Student: Which surface of the target, a FeoA family protein, does this minibinder cover?

The target sequence is: MAMEAVMGGVVAKPQAQAPATVSGALPLAMLGEDEVATVCRVKGSSELRKHLSDLGLVEGAQVKVISRVDGDVIVNVKGARLALNRAMSSHVMVSL

The starting design is: MAASGARRSAAYRRFLRRFKRLIRKLAQLGEDPRSFIFAPFKTPRQQERVLRLLERYIRKLERRRRRRAA

The predicted pose of the binder on its target:
Amino acid sequence: MAMEAVMGGVVAKPQAQAPATVSGALPLAMLGEDEVATVCRVKGSSELRKHLSDLGLVEGAQVKVISRVDGDVIVNVKGARLALNRAMSSHVMVSL
Amino acid sequence: MAASGARRSAAYRRFLRRFKRLIRKLAQLGEDPRSFIFAPFKTPRQQERVLRLLERYIRKLERRRRRRAA
Repeated sequence: MAMEAVMGGVVAKPQAQAPATVSGALPLAMLGEDEVATVCRVKGSSELRKHLSDLGLVEGAQVKVISRVDGDVIVNVKGARLALNRAMSSHVMVSL
Repeated sequence: MAASGARRSAAYRRFLRRFKRLIRKLAQLGEDPRSFIFAPFKTPRQQERVLRLLERYIRKLERRRRRRAA
């Protein structure tokens, strides 16, 4: 494959080559399989937010959903696999 | 996932046996089980859901291996 850095850039934050004009925040629970998004906000109690932060789910972090069933997800964050139930994944807001 | 055996007798032990089997399958498919972190799946319904989540990922990995071999 040709040089990724020159031809790509579609796996990160929105660029001219990213998805068109629609970019709303949505819960991680609603992100599709194999989609990559950026955490834009983490909701919940301070204890929940700290727990998610310790797992790497902080503003600006990139996440990829590698398995999804009914809002429960396994995501990749910095090389770790996080299995989150629907209650937790709905507290993580992401943008494409 | 920590649990008191006194509160979750046979059903919980069956869940754990199934869960461990799926984790071994992930390892056989090239995953590192120690890289997995599970947020709480404590109720019986949540336990069934995490098993389905793992099974889906395992099937996805198995399909990827077949496509590369074909």

Tutor: Mostly a group of strands and the edges of nearby helices. The binder's strand pairs with target R81 and A83, while its second helix lies across target I66 to I74 and reaches E33 and D34. All structures and binding effects here are model predictions, not laboratory measurements. Each design mutates the best so far, called the template, and is compared with it.

Student: Binder R49 forms a salt bridge with target D72, close to target R86. What does R49L do?

Tutor: Computed binding drops sharply, and the model cannot place the binder reliably. A greasy leucine may suit this charged spot poorly.

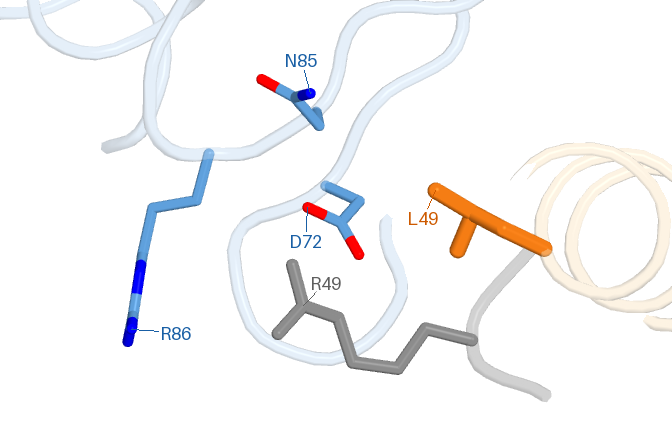
R49L near target D72, N85 and R86, with the old side chain gray, the new one orange and target residues blue. Only one of the repeated predictions is pictured each time, with dashes for its possible hydrogen bonds; the discussion ignores those that don't recur across predictions.

Student: What about S35A, F36S, I37M and F41W? The original residues touch target R81, I74, L55, L82 and the A83 to N85 stretch.

Tutor: This design is predicted to bind far worse. W41 reaches target D72, but the backbone hydrogen bonds from positions 35 and 37 disappear. Disrupted strand pairing is a likely cause.

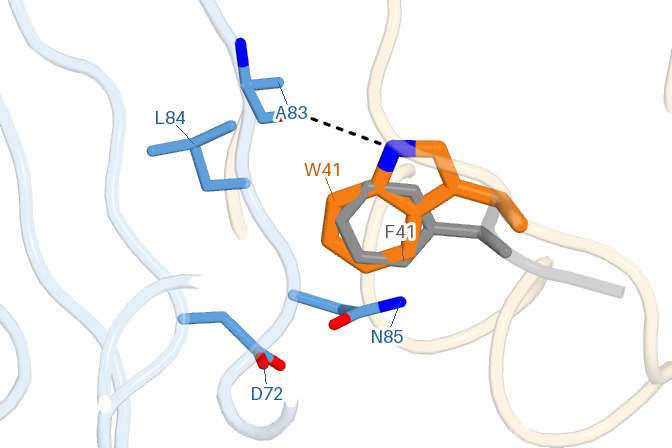
F41W beside target D72, A83, L84 and N85.

Student: Next come F36W, R56L, Y57Q and R64Y. F36 rests against target I74 and R81, R56 bridges to E33, Y57 covers I66, S67 and I74, and R64 grazes D34.

Tutor: Computed binding goes down. W36 keeps its partners, but L56 loses target E33, and Q57 hydrogen-bonds to S67 while leaving I66. Either loss could contribute.

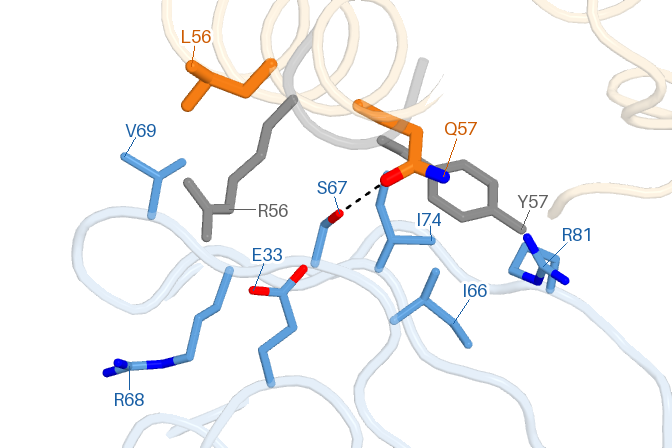
Y57Q and R56L near target E33, I66, S67, V69 and I74.

Student: And R56H alone? Besides its salt bridge to target E33, that arginine leans on V69.

Tutor: It is predicted to bind better and becomes the template. H56 hydrogen-bonds to target E33 and stays against V69, while binder R49 gains a bond to the D70 backbone. The compact ring may serve both neighbors with less flexibility to lose.

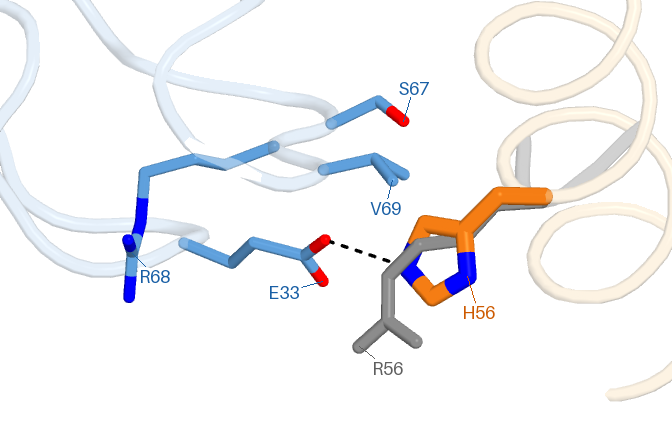
R56H beside target E33 and V69.

Student: How does F36I fare, where the ring lies against target I74 and R81?

Tutor: Computed binding falls. I36 keeps target R81 but misses I74, suggesting that reach matters as well as hydrophobicity.

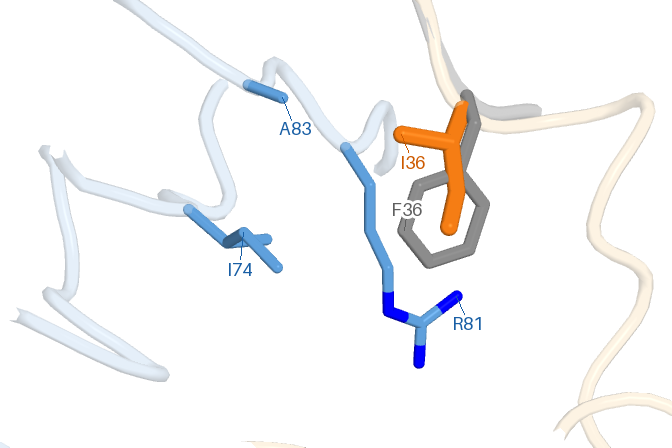
F36I near target I74, R81 and A83.

Student: Binder I37 touches target L55 and L82, and its backbone pairs with R81 and A83. What follows from I37S?

Tutor: Predicted binding is essentially unchanged, and the template stays. Serine gives up the leucine contacts but preserves the pairing, so the backbone seems to matter more here.

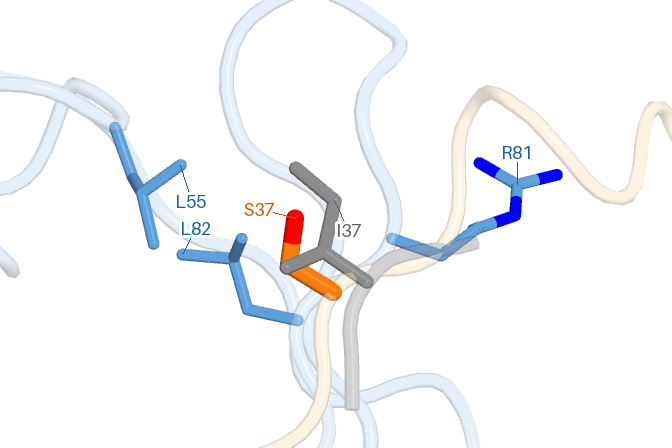
I37S near target L55, R81 and L82.

Student: Take E31V, S35T, A39H and H56R together. E31 and S35 engage target R81, A39 meets A83, L84 and M88, and H56 bonds to E33.

Tutor: Computed binding goes down steeply. V31 cannot form the salt bridge to target R81, H39 reaches H51 instead of L84, and position 56 reverts to the less favored arginine. Each may cost something, despite an added hydrogen bond from T35.

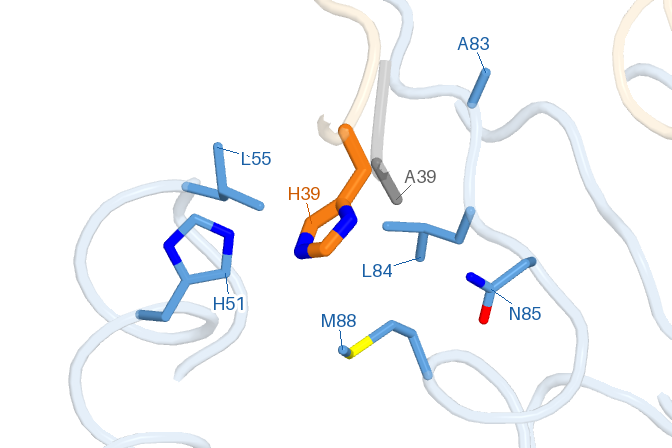
A39H among target H51, A83, L84 and M88.

Student: What of S35Q, F36M, I37P and I58V? Positions 35 to 37 run along target R81, also touching I74, L55, L82 and A83, while I58 has no steady partner.

Tutor: The design is predicted to bind much worse. Q35 and P37 lose their backbone bonds to target R81, and M36 misses I74. Proline has no amide hydrogen to donate, which plausibly helps unzip the pairing.

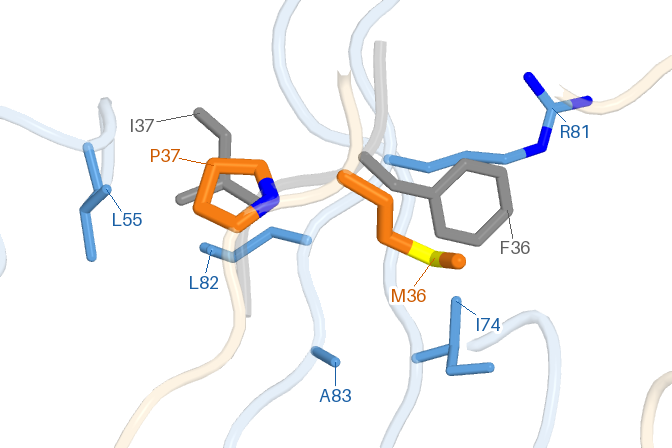
I37P and F36M near target L55, I74, R81, L82 and A83.

Student: Binder K20, in the first helix, makes no lasting target contact. What happens with K20R?

Tutor: Computed binding holds level, and the template remains. R20 also stays off the target and keeps the charge, which probably explains it.

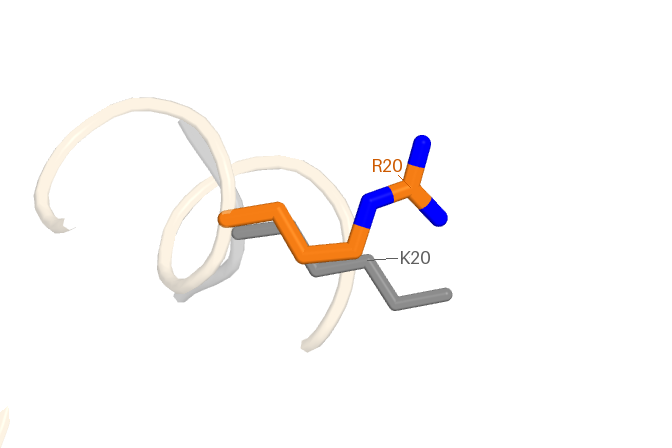
K20R, with no target residue close enough to draw.

Student: And F38H, replacing the strand residue that sits on target A83?

Tutor: Predicted binding suffers a large drop. H38 turns up against target L55 and L82, while binder I37 loses both leucines and its backbone bond to A83. The more polar ring appears to shift the strand.

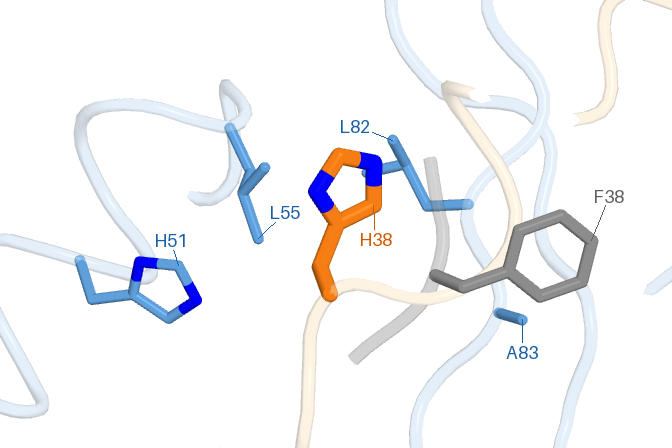
F38H near target L55, L82 and A83.

Student: Consider Q28E, E31V, I37S and A39V. Q28 has no steady partner, E31 bridges to target R81, and I37 and A39 pair with the target strand, touching L55, L82, L84 and M88.

Tutor: It is predicted to bind worse. V39 keeps alanine's contacts, and I37S is neutral alone. Suspicion falls on the salt bridge that V31 loses, though nothing isolates it.

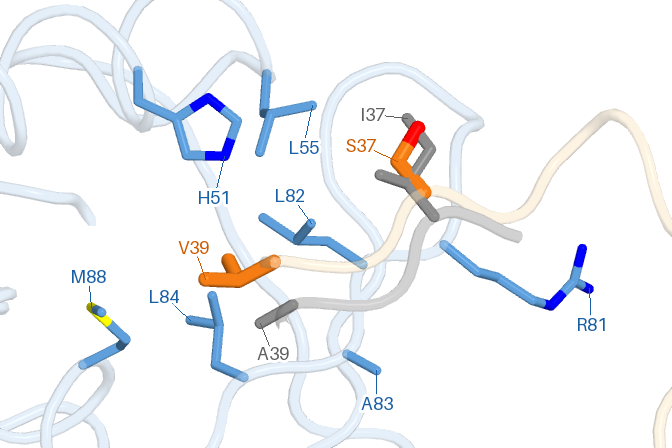
I37S and A39V near target L55, L82, A83, L84 and M88.

Student: How about F38M, F41V, R49Y and L53M? F38 touches target A83, F41 touches N85, R49 bridges to D72, and L53 nestles among S67 to V69 and D72 to I74.

Tutor: Computed binding plunges, and no dependable bound structure emerges. Altering so much of the interface at once may be the problem, but no single mutation can be blamed.

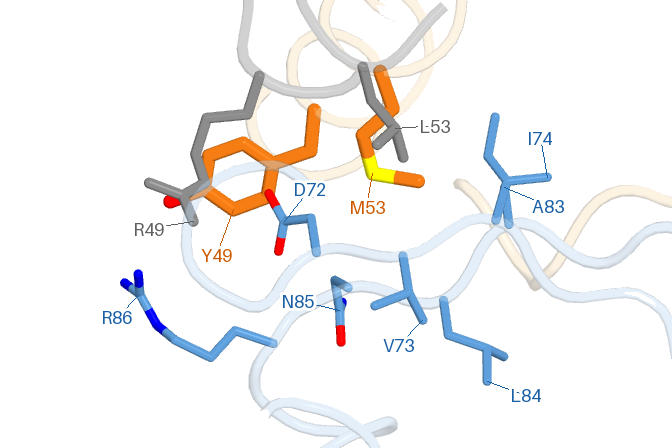
L53M and R49Y near target D72, V73, I74 and R86.

Student: Now S35D, I37S, P40G and P44A. S35 and I37 pair with target R81, I37 also meets A83, L55 and L82, P40 bonds to N85, and P44 lacks steady contacts.

Tutor: Computed binding goes up, and all these mutations enter the template. The strand pairing survives, binder A39 adds a backbone bond to target N85, and binder F41 gains D72 and A83. Removing prolines may let the loop settle, and D35 may complement positive R81, but the credit belongs to the set.

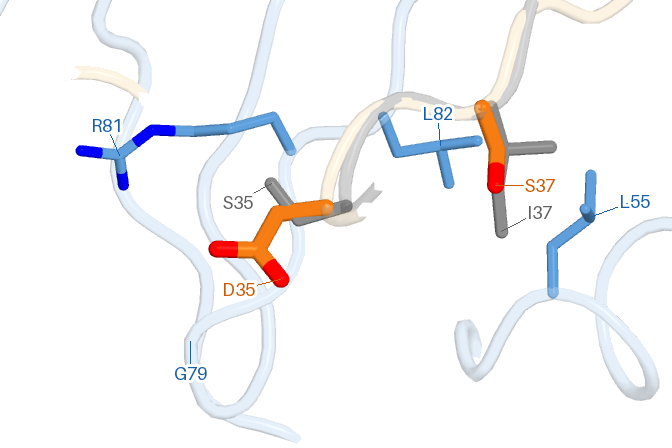
I37S and S35D near target L55, R81 and L82.

Student: What about A39Q, Q46N, L54V and Y57V? A39 meets target A83, N85 and M88, Q46 brushes N85, L54 brushes I74, and Y57 covers I66, S67 and I74.

Tutor: This one is predicted to bind far worse. Q39 adds contacts, including a hydrogen bond to target H51, but V57 retains only I66. Lost aromatic coverage or crowding at 39 could be responsible.

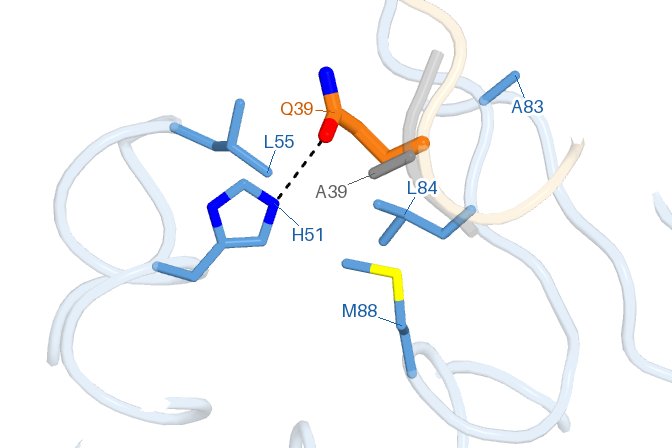
A39Q among target H51, L55, A83, L84 and M88.

Student: Binder R49 still bridges to target D72, and now leans on R86. What does R49N do?

Tutor: Computed binding barely moves, so the template stands. N49 only grazes both residues, perhaps shedding repulsion along with attraction. The salt bridge looks dispensable here; leucine's result, on an earlier template, may instead reflect a preference for polarity.

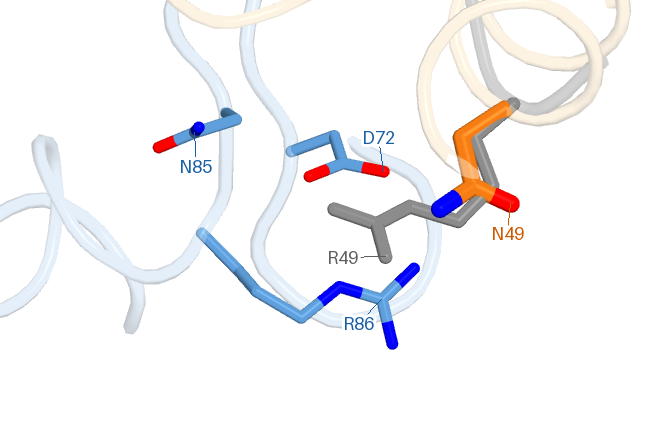
R49N near target D72, N85 and R86.

Student: And F36Q, at the ring touching target I74 and R81?

Tutor: Down goes computed binding. Like isoleucine, glutamine keeps target R81 and loses I74, which strengthens the case for a ring spanning both.

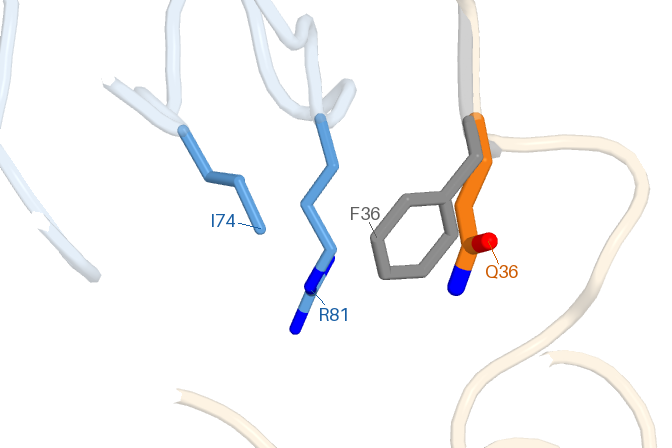
F36Q beside target I74 and R81.

Student: Binder Q46 makes only glancing contact with target N85. How does Q46N fare alone?

Tutor: It is predicted to bind worse. N46 brushes the same residue, so the contacts offer no explanation.

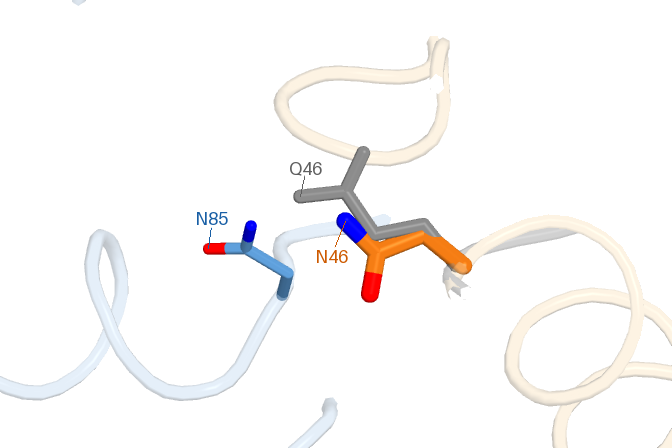
Q46N near target N85.

Student: Take F38Y, A39V, L53M and K60R. F38 and A39 lie along target A83, L53 sits between the S67 and I74 strands, and K60 bridges to E33 and D34.

Tutor: Computed binding declines. Y38 and R60 keep their partners and V39 gains some, but M53 leaves target S67, R68 and V69, and binder F41 loses D72. Leucine's branched shape may fit better, though the mutations aren't separated.

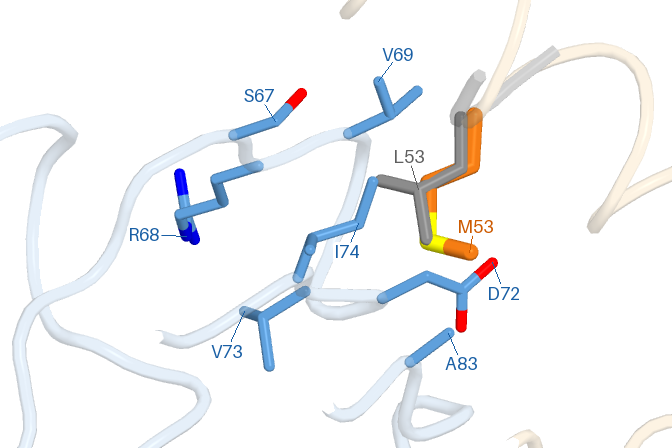
L53M among target S67, R68, V69, D72, V73, I74 and A83.

Student: Which design is best overall?

Tutor: The one carrying R56H with S35D, I37S, P40G and P44A. It is predicted to bind far better than the start, with a confidently modelled interface.

Its sequence is: MAASGARRSAAYRRFLRRFKRLIRKLAQLGEDPRDFSFAGFKTARQQERVLRLLEHYIRKLERRRRRRAA

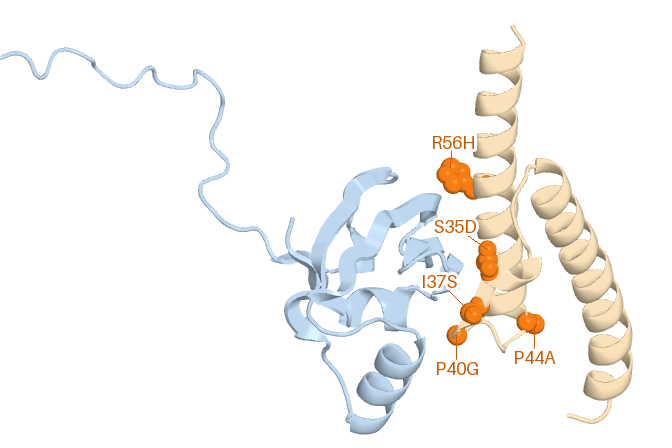
The final complex, with the target pale blue, the binder pale orange and side chains that differ from the start as orange spheres.

Student: So what does this target want from a binder?

Tutor: The predictions favor a strand, binder positions 35 to 40, hydrogen-bonded through its backbone to target R81, A83 and N85. Single mutations support phenylalanine at 36, spanning target I74 and R81, phenylalanine at 38 over A83, and histidine at 56 between E33 and V69. Position 37 can be small, position 49 tolerates polar asparagine, and 46 prefers glutamine to asparagine.

Combined mutations give weaker support for an acid at 31 facing target R81, alanine at 39, a proline-free loop leading to F41, and leucine at 53 and tyrosine at 57 over the target's hydrophobic strand residues. Binder K60 and R64 supply positive charge toward the acidic E33 and D34 patch. The predictions disfavor proline within the strand, histidine at 38, leucine at 49 and side chains at 36 that fall short of target I74.